# Fitting a minibinder to a response regulator

This site on a response regulator from the Rhizobium/Agrobacterium group poses a mixed chemical problem. A helix presents a phenylalanine and leucines right beside a negatively charged aspartate, while a nearby loop offers a tryptophan. Covering greasy side chains is generally favorable, but taking water away from a charge is costly, and here the two are neighbors.

Target sequence: MLPAFFNGMPNAHEPPVRVLLAEDDFLIRLDHAGSIRALGWDVIEVSSADEGIELLRHGVRFDLVVTDLNMPGRYKGTDLARMVRDTADLTKVVIVSAENPPDHQLYDLFLNKPVWDIGPPLLEIMKKAMHGG

Starting binder, 75 residues: SEALFRALANANPEEARRIIMFYRLFQQLKEMYKNGSPEEREQAKQGFEQLLEIPELPEEMRQEFKKEIREVLAQ

The predicted pose of the binder on its target:
């Protein structure tokens, strides 16, 4: 039997990744949120960048922000991404869009729509973040 | 479902991923309708309509989904 410090396998004890998902299309949002929850993560779904920005302004914190670029409202996904970059150094930003990638400094990963299963790429980027990658 | 398996049997890898997403979405919409709030049930009904209108949905899956939706809504 290994000593007690070796039996500490905290992988299953780590807190779930907290995700902000900003996507205005109901079916796309439903699919992406379902895939995120299937990873064992927590997700807050918003249908606009405005709602995402409001959450950040009220001090709600996330490990990962997943956002589309074009959504109805005052702000766009680039505005949400910029706010995350300005206010939350450790939060990863993933942009999912059919458009061309914006300034690469705004995101850690760009996924070109259509994305049939968002789970694997999100898992990959968060595993790298947790291992100091 | 037999329609899912037939659609997958004829699919290249990209098509297969898309087909699996459509099937997964359909299951989520059914769950939302069966177990959701009144607002969620209305959203699920609208989601069924949106899913059925997707051109890339294989015709055999579209027809099977239509039959299942009628049964779900009749309950």
């Amino acid at each position: 039997m290994l000593p007690a410090f070796f039996n500490g396998m905290p992988n299953a004890h780590e807190p779930p990744v907290r995700v902000l998902l900003a996507e205005d299309d109901f079916l796309i949002r439903l699919d992406h949120a379902g895939s995120i929850r299937a990873l064992g993560w927590d997700v807050i779904e918003v249908s606009s960048a405005d709602e995402g920005i409001e959450l950040l302004r009220h001090g709600v914190r996330f490990d990962l922000v997943v956002t589309d670029l074009n959504m109805p409202g005052r702000y766009k996904g680039t505005d949400l991404a910029r706010m995350v970059r300005d206010t939350a150094d450790l939060t990863k930003v993933v942009i999912v869009s059919a458009e061309n990638p914006p300034d690469h400094q705004l995101y850690d990963l760009f996924l070109n729509k259509p994305v049939w299963d968002i789970g694997p790429p999100l898992l990959e980027i968060m595993k790298k973040a947790m291992h100091g990658g | 479902s037999e329609a899912l398996f037939r659609a997958l049997a004829n699919a290249n890898p990209e098509e297969a991923r898309r087909i699996i997403m459509f099937y997964r979405l359909f299951q989520q919409l059914k769950e939302m309708y069966k177990n959701g709030s009144p607002e969620e049930r209305e959203q699920a009904k609208q989601g069924f309509e949106q899913l059925l209108e997707i051109p890339e949905l294989p015709e055999e899956m579209r027809q099977e989904f239509k039959k299942e939706i009628r049964e779900v809504l009749a309950q």

All structures and outcomes here are computed predictions, with no affinity measurements behind them.

The binder meets the target mainly through its second helix, with some contact from its third. Each variant is compared with the parent sequence, meaning the best design up to that point.

## Around target D31 and W116

Q: What does M21->K do in the binder's second helix?

A: The variant is far inferior by the score, so M21 stays. Methionine lies against target D31 and W116. Lysine forms a salt bridge to D31 and a hydrogen bond to the W116 backbone, but binder R24 loses those same interactions, and binder Q28 leaves target L30. The new charge appears to displace an existing partner.

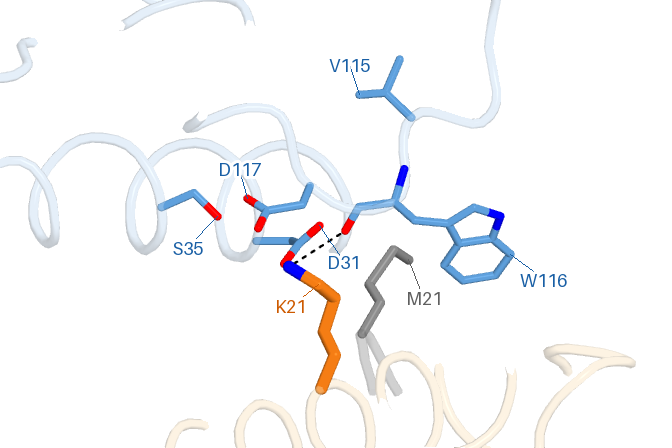
Binder edit M21->K, with the old side chain gray, the new one orange, and target D31, S35, V115, W116 and D117 blue. In every panel, a dashed line is a polar contact in that particular model; the description keeps to bonds found in a majority of the models.

Q: How does R17->A fare, a turn earlier on that helix?

A: It is superior by the score and becomes the parent sequence. Alanine touches target W116, as arginine did, while binder E14 loses its hydrogen bond and packing with that residue. The contacts do not explain the gain, though a small, helix-friendly side chain may sit more easily beside the ring.

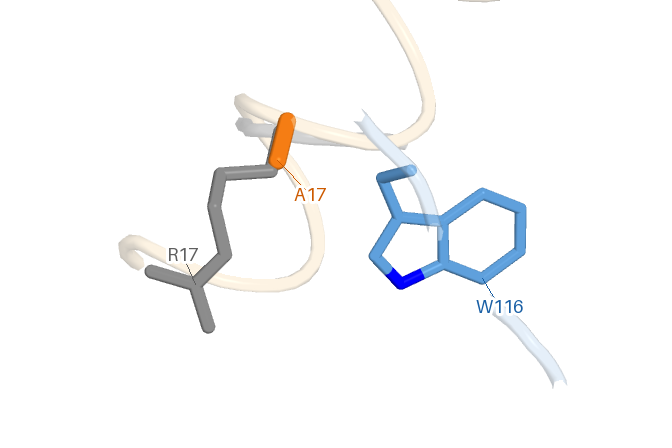
Binder edit R17->A beside target W116.

## Along the target helix

Q: What happens with Q43->H and Q50->L together in the binder's third helix?

A: By the score, the pair is far inferior, and both glutamines stay. Position 43 still touches target F26, and position 50 still touches target L27. These contacts offer no explanation, and neither edit can be blamed alone.

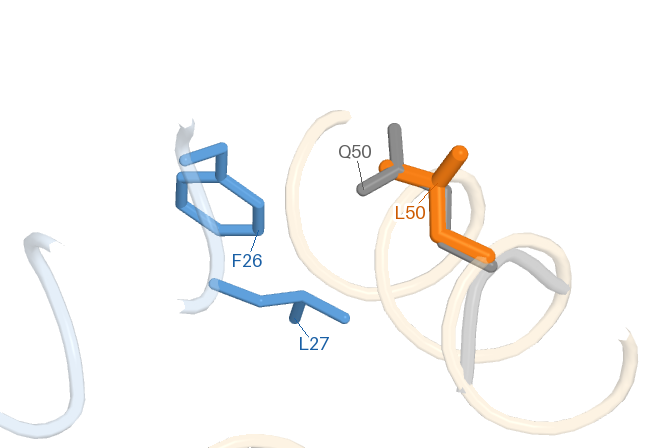
Binder edit Q50->L near target F26 and L27.

Q: What about L25->Q, in the middle of the binder's second helix?

A: This variant is far inferior by the score and is dropped. Leucine nestles among target L27, L30 and D31, whereas the glutamine variant cannot be placed reliably on the target. A polar amide probably makes a poor partner for the target's leucines.

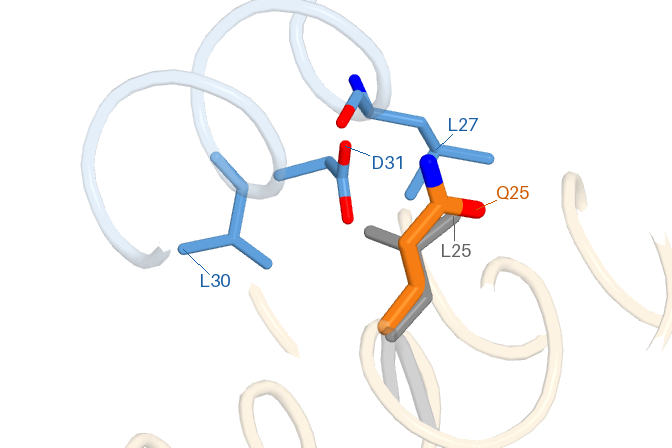
Binder edit L25->Q, overlaid on the parent pose with target L27, L30 and D31.

Q: How does the binder respond to E14->L with R24->Y?

A: The result is far inferior by the score, and neither edit is kept. In the parent sequence, E14 only grazes target W116, while R24 pairs with target D31 and hydrogen-bonds to the W116 backbone. The variant has no dependable modelled position. Losing arginine's charge is a plausible cause, but the edits are not separated here.

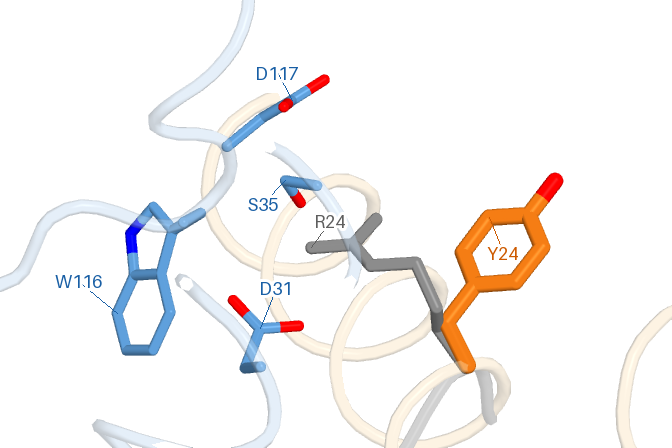
Binder edit R24->Y, overlaid on the parent pose with target D31, S35, W116 and D117.

Q: What comes of the binder edit L29->Y?

A: Tyrosine is far inferior by the score, so leucine remains. L29 reaches across target F26, L27 and L30, and with tyrosine no convincing complex emerges. A larger, hydroxyl-tipped ring may fit this greasy cluster poorly.

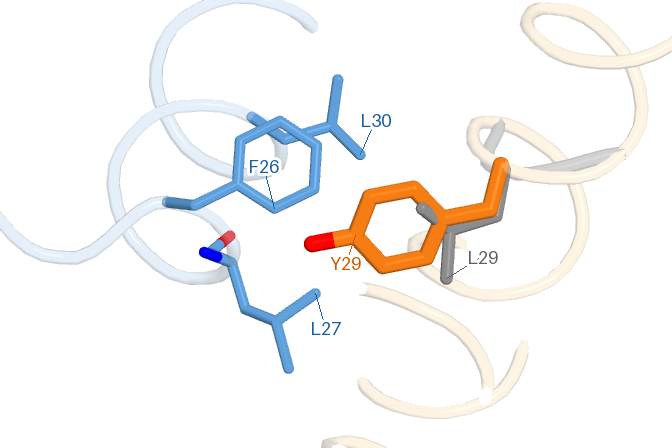
Binder edit L29->Y, set on the parent pose beside target F26, L27 and L30.

Q: And M32->I, farther along the same binder helix?

A: It is far inferior by the score and is set aside. Methionine touches target F26, while isoleucine touches target L30 instead. Around target W116, binder F22 and E56 gain contact, binder A17 loses it, and binder R24 loses its hydrogen bond to the backbone. Such distant changes suggest that the whole binder shifts.

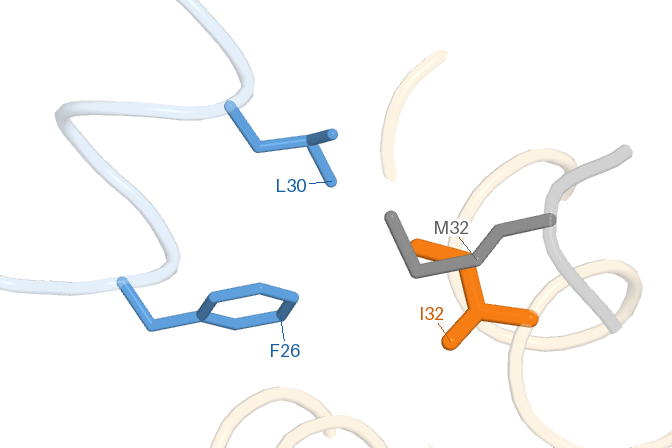
Binder edit M32->I with target F26 and L30.

Q: What does L25->R do to the binder?

A: The variant comes out far inferior by the score and is discarded. Leucine's contacts with target L27, L30 and D31 give way to an uncertain placement. Arginine could in principle pair with the aspartate, but, as with glutamine, a polar group seems ill suited to the neighboring leucines.

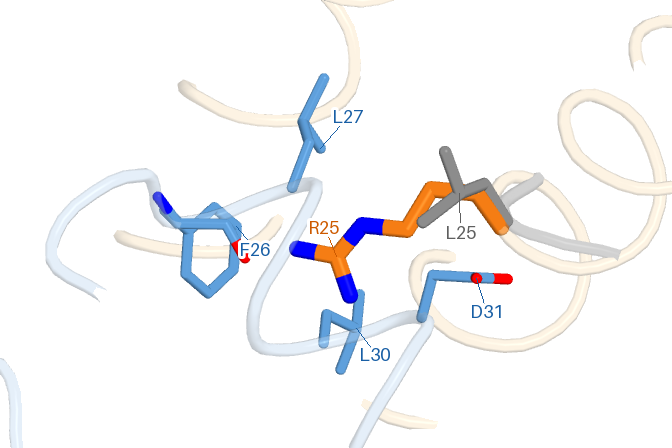
Binder edit L25->R, overlaid on the parent pose with target F26, L27, L30 and D31.

## The face and flanks of the binder's second helix

Q: How does R18->I compare with the parent sequence?

A: It is inferior by the score, so R18 stays. Both side chains rest against target W116, but in the variant binder M21 loses contact with target D31. Arginine's long, flexible chain may suit the tryptophan better than a short, branched one.

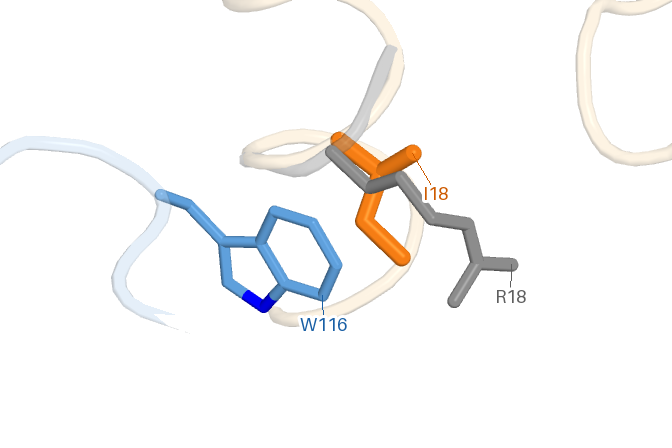
Binder edit R18->I beside target W116.

Q: What follows when the binder takes both F22->Y and Q28->L?

A: The combination is superior by the score, and both edits enter the parent sequence. Position 22 has no lasting contact with the target in either form. Position 28 meets target L30 before and after, and leucine against leucine is plausibly the better hydrophobic match. Still, the gain can only be assigned to the pair.

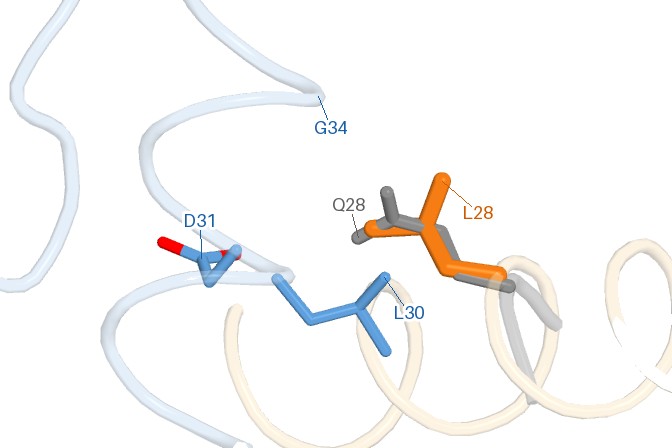
Binder edit Q28->L with target L30, D31 and G34.

Q: What is the effect of Q27->E on the binder?

A: The variant is about level by the score, and the parent sequence keeps Q27. Neither glutamine nor glutamate engages the target consistently, which may be why the added charge matters little.

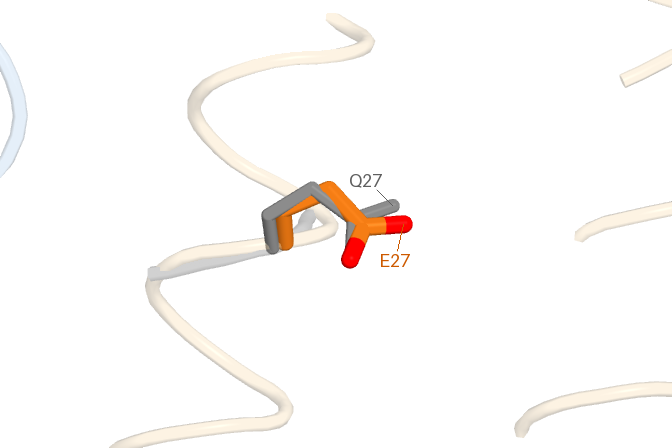
Binder edit Q27->E, with no target residue near enough to draw.

Q: How does M21->K fare now that the binder carries A17, Y22 and L28?

A: It is again far inferior by the score, and methionine is retained. This time lysine preserves methionine's packing against target D31 and W116, and adds the salt bridge and backbone hydrogen bond. However, binder R24 loses its own bond to that backbone, and binder L29 loses target L27. In both backgrounds, lysine seems to compete with R24.

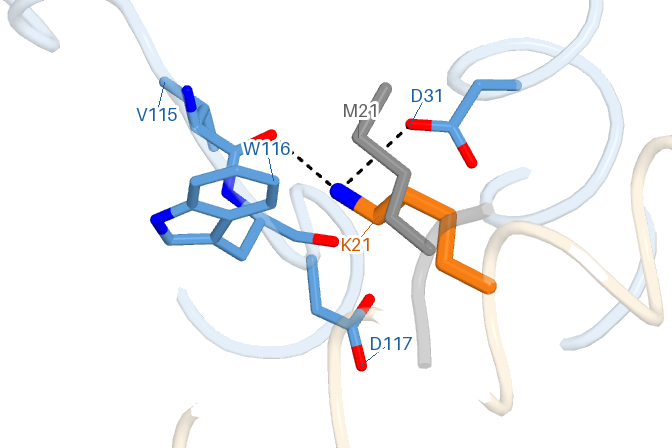
Binder edit M21->K with target D31, V115, W116 and D117.

Q: What does the binder make of M32->F?

A: Phenylalanine is far inferior by the score and is not adopted. Methionine lies against target F26, but the variant finds no trustworthy arrangement on the target. Together with the isoleucine result, this suggests that a slim, flexible chain matters here beyond simple greasiness.

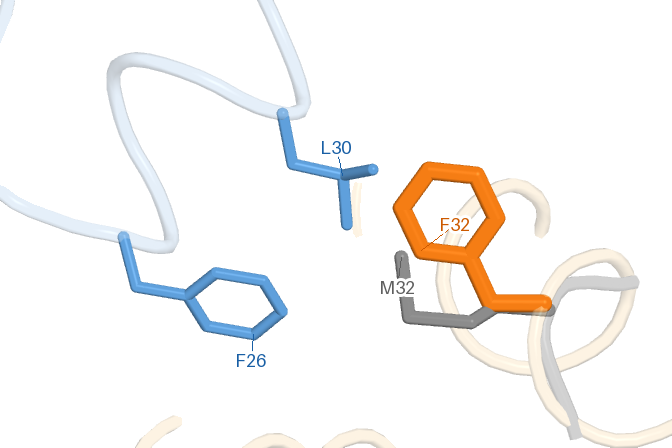
Binder edit M32->F, set on the parent pose beside target F26 and L30.

Q: Where does R24->H leave the binder?

A: It ends up far inferior by the score, so arginine stays. R24 links target D31 and the W116 backbone, while the histidine variant's placement is uncertain. Like tyrosine, histidine is mostly uncharged at neutral pH, and it probably cannot reproduce that link.

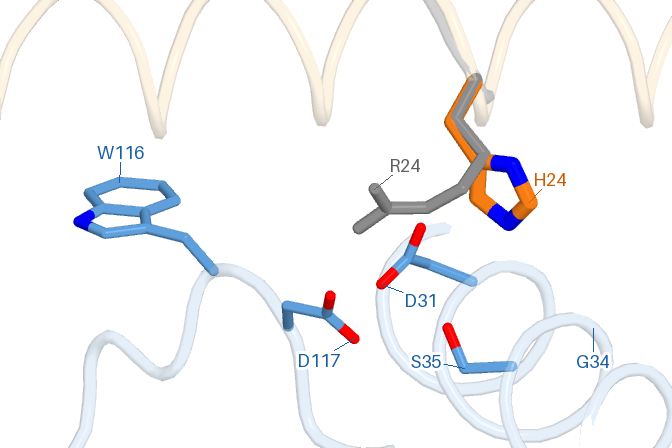
Binder edit R24->H, overlaid on the parent pose with target D31, G34, S35, W116 and D117.

## From the target's leucines to its loop

Q: What happens with L51->I in the binder's third helix?

A: The variant is inferior by the score, and L51 remains. Either side chain only brushes target L27, and binder E14 gains contact with target W116. These contacts do not account for the decline.

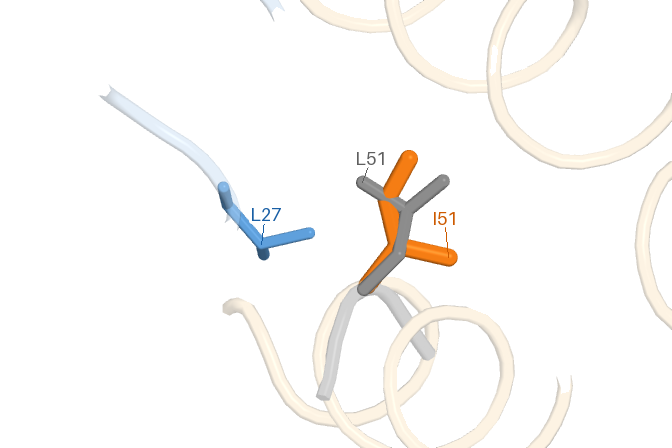
Binder edit L51->I near target L27.

Q: How do the binder edits R24->I and L28->K perform together?

A: They are far inferior by the score, and both are dropped. In the parent sequence, R24 bonds to target D31 and the W116 backbone, and L28 covers target L30. The variant yields no reliable complex. It removes a charge beside the aspartate and adds one beside a leucine, so either edit could be responsible.

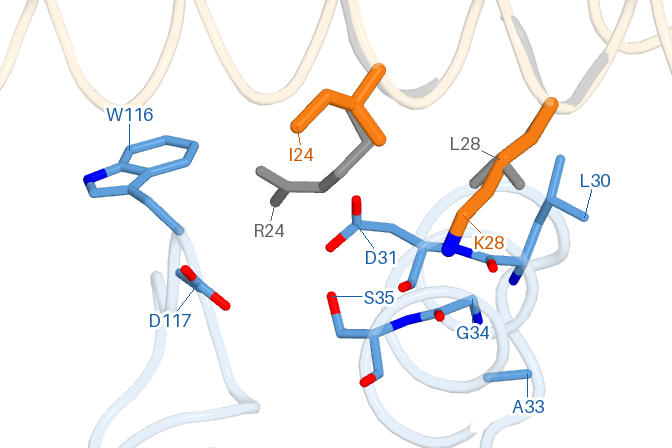
Binder edits R24->I and L28->K, overlaid on the parent pose with target residues including L30, D31 and W116.

Q: What does L25->I bring to the binder?

A: Isoleucine is superior by the score and joins the parent sequence. It keeps leucine's contacts with target L27 and D31 but gives up target L30, which binder L28 and L29 still cover. Unlike glutamine and arginine, it preserves the position's hydrophobic character. Its shape may fit better, although the contacts alone do not show why.

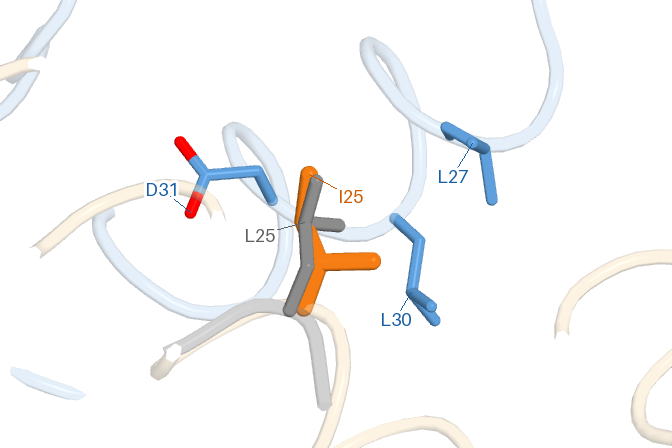
Binder edit L25->I with target L27, L30 and D31.

Q: What about E14->M, early in the binder's second helix?

A: By the score it is inferior, so E14 stays. Methionine merely skims target W116, just as glutamate does. The greasier side chain gains no firm contact, and the reason for the decline is unclear.

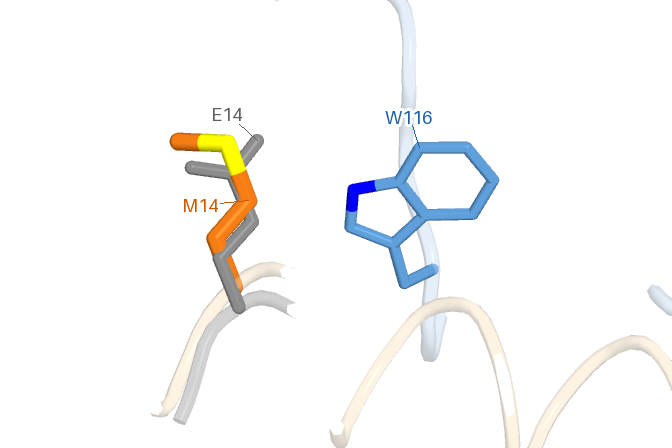
Binder edit E14->M near target W116.

## The whole interface

The best design carries R17->A, F22->Y, L25->I and Q28->L. It is far superior to the starting binder by the score, and its interface is predicted with confidence.

Final sequence: SEALFRALANANPEEAARIIMYYRIFQLLKEMYKNGSPEEREQAKQGFEQLLEIPELPEEMRQEFKKEIREVLAQ

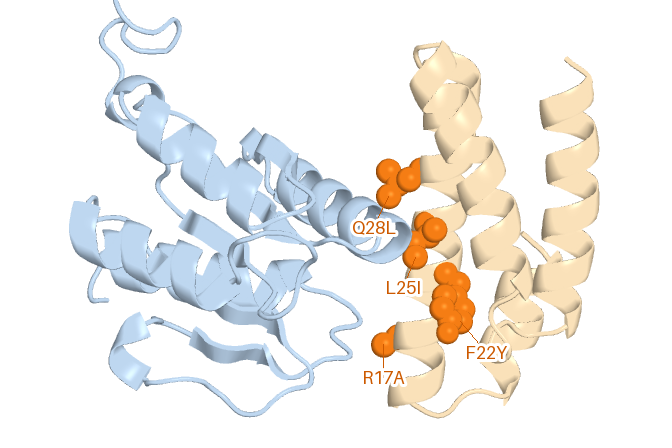
The final complex, with the target pale blue, the binder pale orange, and side chains that differ from the start as orange spheres.

For target D31 and the W116 backbone, the predictions favor arginine at binder position 24, with neutral methionine nearby at 21. Every variant that replaces R24 is far inferior, though only histidine tests that position alone. Lysine at 21 is best avoided despite the salt bridge it makes.

Around target W116, the predictions prefer small alanine over arginine at binder position 17, and arginine over isoleucine at 18. Adding grease at the rim, as methionine does at binder position 14, brings no predicted benefit.

Over target F26, L27 and L30, the predictions favor nonaromatic, hydrophobic binder side chains of particular shapes: isoleucine at 25, leucine at 29 and flexible methionine at 32. Leucine at 28 is favored too, though tested as an improvement only alongside binder Y22, and binder Q50 remains against target L27. On this face of the binder, the predictions argue against polar or charged residues at 25, bulky rings at 29 or 32, and branched isoleucine at 32.